The target was Protein CASP from Pisolithus microcarpus 441.

Target sequence: MQEQLDSLRHEAELLRGERVSSGSNKYEYAIHSKELVHRREEAIHQWHEAELNHKHHQESKQLEIELTTAQAQLFEKQAEALRLQIQLAEIKARKGAGSTSGNAGVSERKGAL

Starting minibinder sequence: MSKKAKERFVDAVEEEAEEDKKYFEENPPDPDSDEEEEAIWEAITEIIEEAIELARKLKKLLKKLS

A model of the two together, with the target as the first chain:
Amino acid sequence: MQEQLDSLRHEAELLRGERVSSGSNKYEYAIHSKELVHRREEAIHQWHEAELNHKHHQESKQLEIELTTAQAQLFEKQAEALRLQIQLAEIKARKGAGSTSGNAGVSERKGAL
Amino acid sequence: MSKKAKERFVDAVEEEAEEDKKYFEENPPDPDSDEEEEAIWEAITEIIEEAIELARKLKKLLKKLS
């Protein structure tokens, strides 16, 4: 844990401000310290935003991979179902050819995609 | 292909698969069918159900990409 080190660093920075003599512009150092704190807060905010943007980008990429995979699997299942339907229709046609009454197998269905 | 077009396509595929599922459920092999016909019929019905589930998964994934 670095929380104690941060506290000690902050305390040392306050003591440093006291060491700035009154011959120096104490008011200028106070303004400068305030600006440094503001810049630090801005940097933390910007770092946090960048982290969130990175996570969002990674999640979006993962979703695109999952989508592409699922699309490929769906097309594969459609093709396999069609293959089996044709196979079943061929079997029924062979049996119909033997009896001459096996017209209109499953393959006569419209909408074979 | 736009997201809307993909959604319409997946909806159409799901609907067609549901109709195919009903057709095969209502037209099982004859009682004197051989084992090959029954095995193919069962494989077709199983694959159709898998296709329906994949279509539903695709619709969920497309919604997440909004």

All structures and binding outcomes here were computed rather than measured, so experiments might disagree.

## Design 1: I40K/I47V/L54F

I40K/I47V/L54F was compared with the starting binder, the first reference, and its predicted binding was far worse. Binder Ile40 had rested against target Leu84, Gln87 and Leu88, binder Ile47 against target Lys77, Glu80 and Ala81, and binder Leu54 against target Gln73 and Leu74. The mutant could not be placed reliably. A charge among leucines was plausibly costly, but that mutation was not isolated.

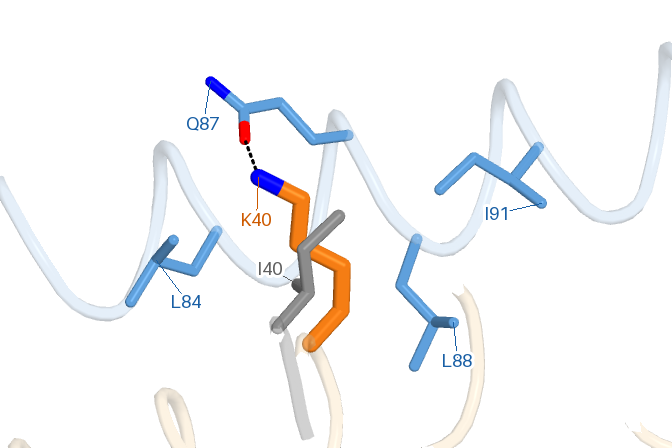
I40K beside target Leu84, Gln87, Leu88 and Ile91, with the old side chain gray, the new one orange and target residues blue. Throughout, dashed lines are the polar contacts of just the one model drawn; the text goes by what most predictions agree on, which may be fewer bonds.

## Design 2: I44M

Taken alone, I44M was predicted to bind less tightly than the reference. Binder Ile44, in the second helix, had nestled against target Leu84, Gln85 and Leu88, and no dependable complex emerged with methionine. Both side chains are hydrophobic, so isoleucine's compact, branched shape probably mattered.

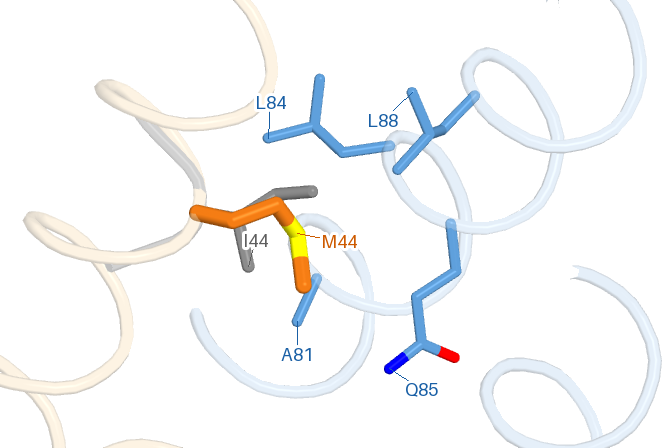
I44M with target Ala81, Leu84, Gln85 and Leu88.

## Design 3: Y23F/I44E/L58N

The Y23F/I44E/L58N design bound far less tightly than the reference in the model, and its position on the target was uncertain. Binder Tyr23 had made no lasting contact, whereas binder Leu58 had lain against target Leu67, Ala70, Gln71 and Leu74. Making binder positions 44 and 58 polar likely spoiled hydrophobic packing in separate parts of the interface.

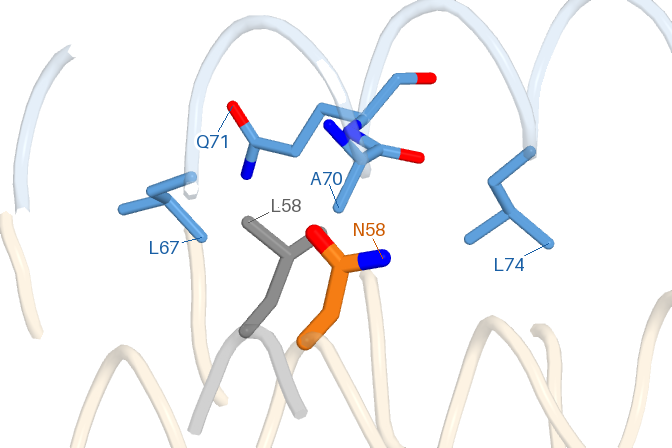
L58N with target Leu67, Ala70, Gln71 and Leu74.

## Design 4: Y23L

Y23L appeared inconsequential for predicted binding and was not kept. Neither tyrosine nor leucine at this position in the binder's first helix touched the target consistently, which may explain why the aromatic ring was dispensable.

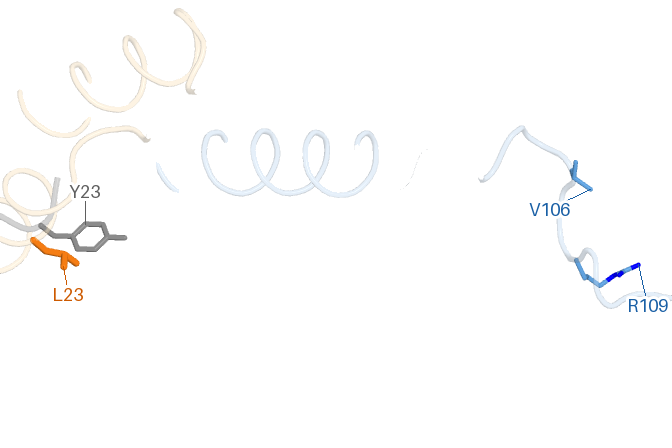
Y23L with target Val106 and Arg109.

## Design 5: V13T/L61I

Set against the reference, V13T/L61I was predicted to bind better, and it became the new reference. Binder Thr13 kept valine's contact with target Leu74 and added target Gln78, a polar neighbour that could suit a hydroxyl group. Binder Ile61 retained target Glu66 and Leu67 while also reaching target Leu63. Either mutation could have supplied the gain.

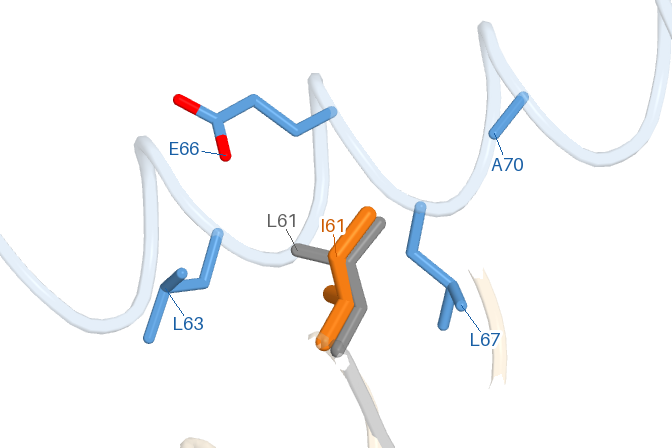
L61I with target Leu63, Glu66, Leu67 and Ala70.

## Design 6: E50Y/A51Y

Taken together, E50Y/A51Y was expected to weaken binding greatly. Binder Glu50 had formed a salt bridge with target Lys77, while binder Ala51 had only grazed target Leu74 and Lys77. No trustworthy arrangement was found for the mutant. Tyrosine could not supply the lost negative charge, and the adjacent rings may have crowded the interface.

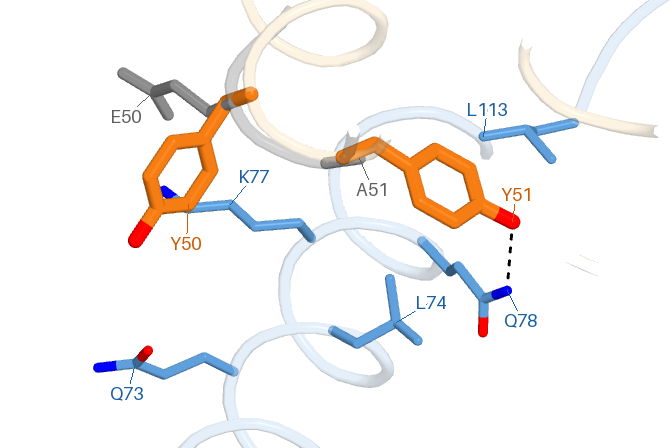
A51Y and E50Y with target Gln73, Leu74, Lys77, Gln78 and Leu113.

## Design 7: L58I/I61R/L62M

With L58I/I61R/L62M, modelled binding was much weaker than that of the reference. Binder Ile58 held target Leu67 and Ala70 but lost Gln71 and Leu74. Binder Arg61 formed a salt bridge with target Glu66 while giving up target Leu63 and Leu67, and binder Met62 stayed on target Leu67. Elsewhere, binder Leu54 gained target Lys77, and binder Lys64 left target Leu63. The new charge pair apparently could not repay the lost hydrophobic packing.

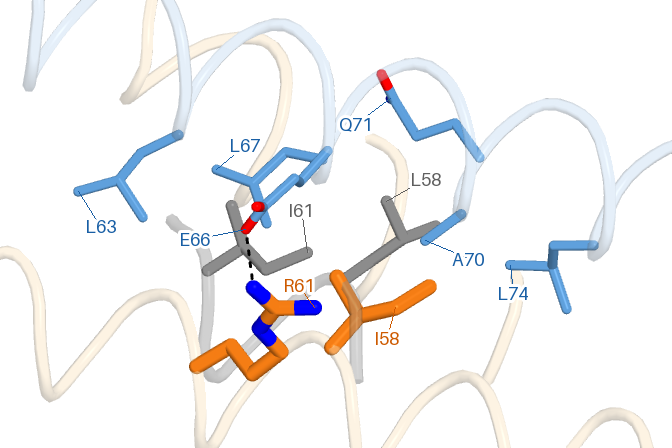
L58I and I61R with target Leu63, Glu66, Leu67, Ala70, Gln71 and Leu74.

## Design 8: E36V

E36V appeared detrimental to computed binding. Binder Glu36, near the start of the second helix, had leaned on target Ile91, which valine scarcely reached. Glutamate's methylene groups can pack against a hydrophobic neighbour while its charge stays in water, so reach may have counted for more than hydrophobicity.

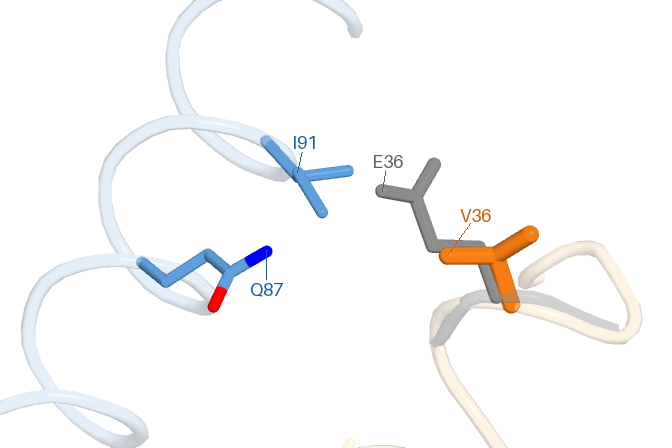
E36V with target Gln87 and Ile91.

## Design 9: E50V/I61M

When E50V/I61M was weighed against the reference, its predicted binding was worse. Binder Val50 still touched target Lys77 but could not form the salt bridge. Binder Met61 kept only target Leu67, losing Leu63 and Glu66. Either loss could have accounted for the decline.

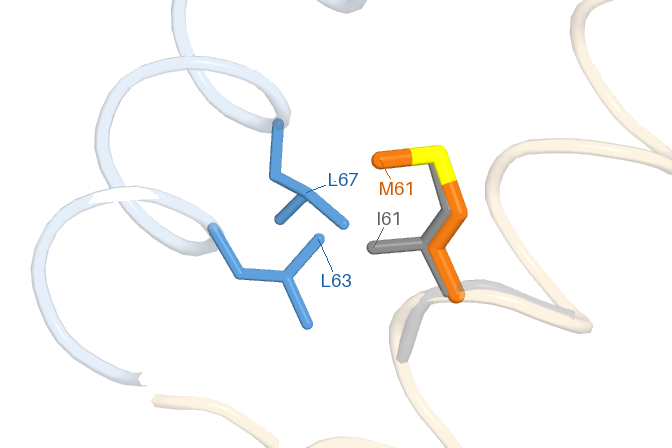
I61M with target Leu63 and Leu67, the old binder overlaid on the new pose.

## Design 10: F24W/L65S

As a pair, F24W/L65S was expected to loosen binding. Binder Trp24 kept phenylalanine's contact with target Gln85 and extended to target Leu88. Near the binder's C-terminus, however, Leu65 had covered target Leu63 and Glu64, whereas serine only brushed Leu63. That loss may have outweighed anything the larger ring offered.

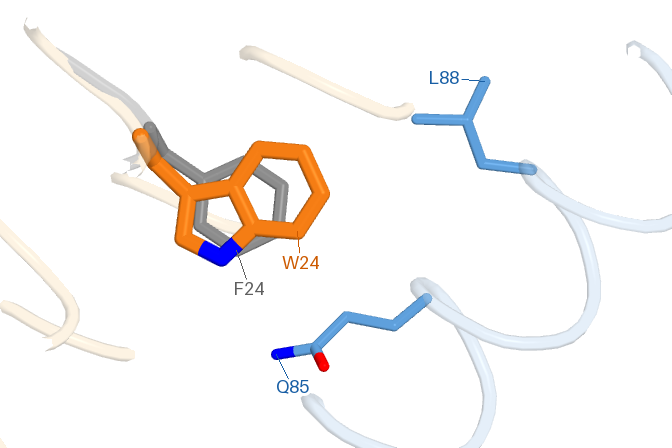
F24W with target Gln85 and Leu88.

## Design 11: A51F

The A51F design bound less tightly than the reference in the prediction. Where alanine had hardly met the target, binder Phe51 pressed against target Leu74, Lys77, Gln78 and Leu113, but binder Thr13 lost target Leu74. The ring seemed to make its contacts at the expense of existing packing, suggesting that this position suited a small residue.

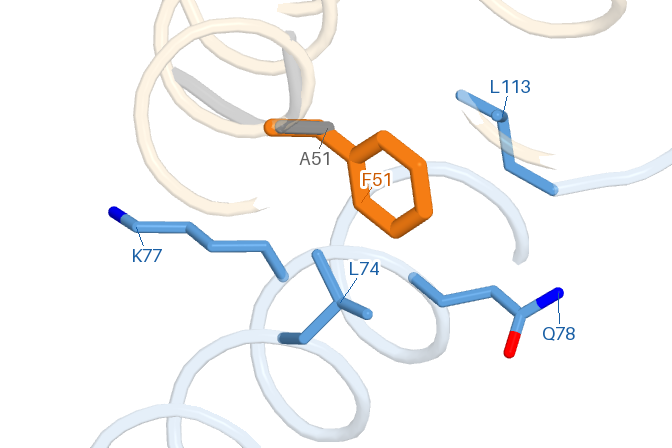
A51F with target Leu74, Lys77, Gln78 and Leu113, the old binder overlaid on the new pose.

## Design 12: F9M/I44R

F9M/I44R looked harmful to modelled binding. Binder Met9 touched target Phe75, as phenylalanine had. Binder Arg44 kept target Leu84 and Gln85 but traded Leu88 for Ala81, and binder Phe24 parted from target Gln85. A long, charged side chain in this leucine-rich patch was the likelier cause, in keeping with the earlier replacements of binder Ile44.

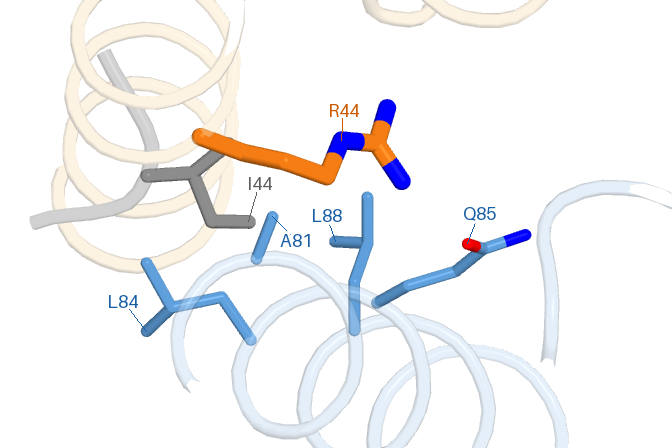
I44R with target Ala81, Leu84, Gln85 and Leu88.

## Design 13: I47T

I47T was assessed against the reference, and its predicted binding was better, so it joined V13T/L61I in the new reference. Binder Thr47 met target Lys77, Glu80 and Ala81, just as isoleucine had. In addition, binder Ala43 now reached target Leu84, and binder Leu54 reached target Lys77. A smaller, more polar side chain may have suited the charged neighbours and let the helices settle closer together.

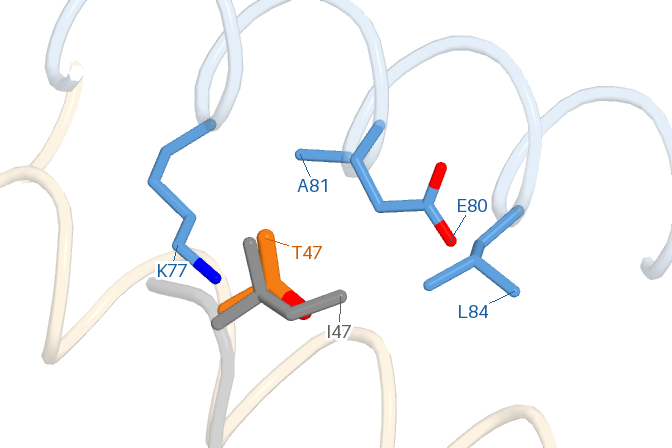
I47T with target Lys77, Glu80, Ala81 and Leu84.

## Design 14: F24E/I40S/I61M

In combination, F24E/I40S/I61M was predicted to weaken binding sharply, and it gave no reliable bound structure. Binder Phe24 and Ile40 had together covered target Leu84, Gln85, Gln87 and Leu88, and glutamate and serine probably offered too little nonpolar surface there. Binder Met61 had also featured in an earlier setback, so the cause could not be narrowed down.

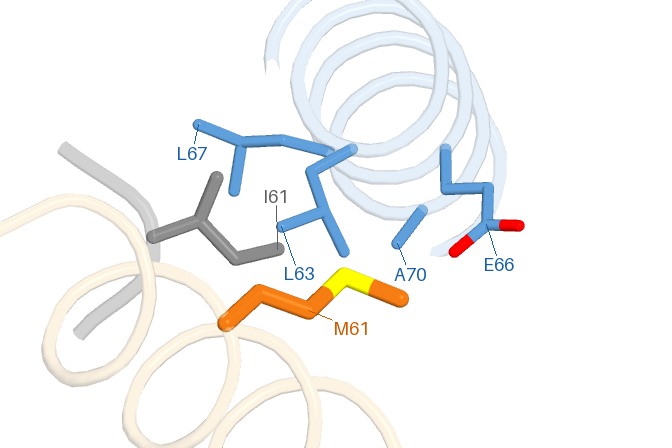
I61M with target Leu63, Glu66, Leu67 and Ala70.

## Design 15: K6L/E37D

The K6L/E37D design had weaker computed binding than the reference. Binder Lys6 had only skimmed target Leu67, whereas leucine engaged it and target Gln71, and binder Thr13 picked up target Gln78. Binder Asp37 preserved the salt bridge to target Lys95 but lost target Leu88, while binder Ile40 lost target Leu84. Aspartate, a methylene shorter than glutamate, seemingly supplied the charge without the packing.

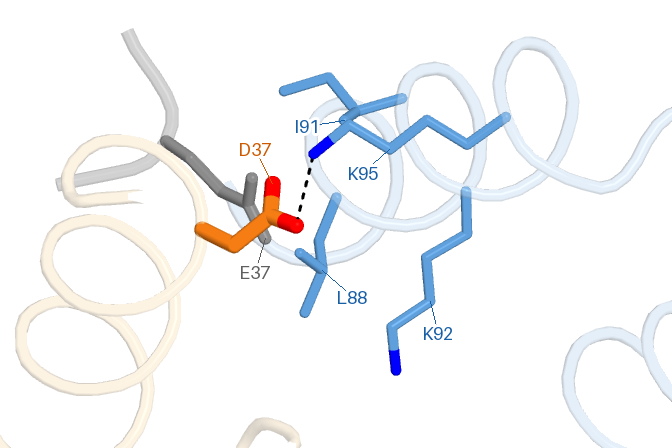
E37D with target Leu88, Ile91, Lys92 and Lys95.

## Design 16: F24Y/K63R

F24Y/K63R seemed neutral for predicted binding, and the reference stood. Binder Tyr24 lay against target Gln85 as phenylalanine had, and neither lysine nor arginine at binder position 63 made a persistent contact. Binder Ile61 slipped off target Leu63 without an evident net cost.

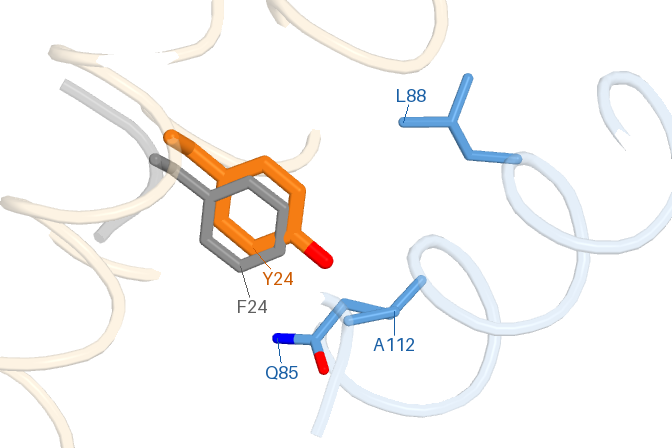
F24Y with target Gln85, Leu88 and Ala112.

## Design 17: I61S/L65K

Compared with the reference, I61S/L65K was predicted to bind far worse, and its placement was unresolved. Binder Ile61 had contacted target Leu63, Glu66 and Leu67, with binder Leu65 also on target Leu63. A small polar residue and a charged one presumably left these target leucines without a suitable hydrophobic partner.

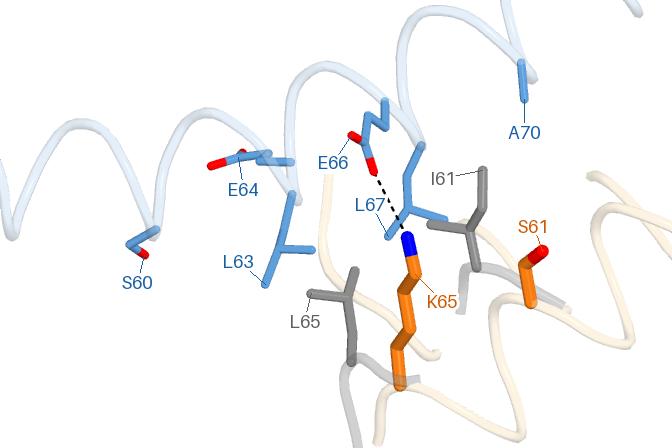
L65K and I61S with target Ser60, Leu63, Glu64, Glu66, Leu67 and Ala70.

## Design 18: E36L/L58N

Taken as a whole, E36L/L58N was expected to bind much less tightly than the reference. Binder Leu36 stayed on target Ile91, but binder Asn58 kept only target Ala70 and Gln71, abandoning Leu67 and Leu74. Binder Thr13 and Phe24 lost target Leu74 and Gln85, respectively. Binder Asp32 gained a salt bridge to target Arg94, and binder Lys57 met target Ala70, without rescuing the design. The polar amide between target leucines was the likelier problem.

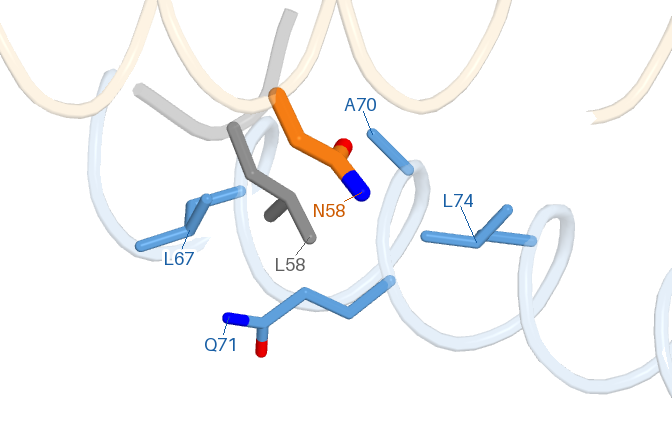
L58N with target Leu67, Ala70, Gln71 and Leu74.

## Design 19: F24Y/I40T/L58I

The F24Y/I40T/L58I design bound more tightly than the reference in the model, and all three mutations were kept. Binder Tyr24 touched target Leu88 as well as Gln85. Binder Thr40 preserved the packing against target Leu84, Gln87 and Leu88 and added a hydrogen bond to Gln87. Binder Ile58 retained all of leucine's partners, unlike in Design 7. Binder Glu36 gained a salt bridge to target Arg94, while binder Glu37 lost target Leu88. Threonine's methyl and hydroxyl groups plausibly matched this mixed surface, although its contribution was not isolated.

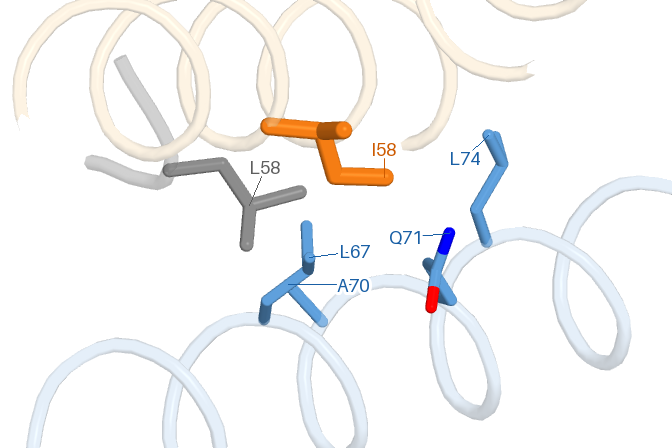
L58I with target Leu67, Ala70, Gln71 and Leu74.

## The final design

Design 19, carrying V13T/F24Y/I40T/I47T/L58I/L61I, was the best overall. It was predicted to bind far better than the starting binder, with a confidently modelled interface.

Final sequence: MSKKAKERFVDATEEEAEEDKKYYEENPPDPDSDEEEEATWEAITETIEEAIELARKIKKILKKLS

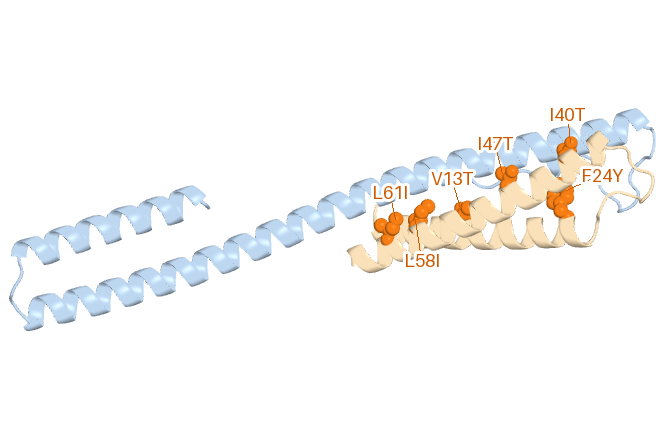
The whole final complex, with the target pale blue, the binder pale orange and side chains that differ from the start as orange spheres.

## What the target wanted

The predictions favored a binder whose second helix matched the target's alternating hydrophobic and charged patches. Binder Ile58, Ile61, Leu62 and Leu65 supplied aliphatic cover for target Leu63, Leu67 and Leu74, with binder Leu54 alongside. Target Leu84 and Leu88 were best served by isoleucine at binder position 44, with phenylalanine or tyrosine nearby at 24.

Where the surface mixed polar and nonpolar groups, the favored design had threonine, at binder positions 13, 40 and 47, though only the last was tested alone. Glutamates at binder positions 36, 37 and 50 combined packing with salt bridges to target Arg94, Lys95 and Lys77, respectively.

The predictions disfavored a bulky ring at binder position 51, methionine at 44 and valine at 36. Less directly, combined mutations argued against charge at binder position 44, polar residues at 58, 61 and 65, a shorter acid at 37 and removal of the acid at 50. Overall, they favored modest changes in shape and polarity that largely preserved the existing packing.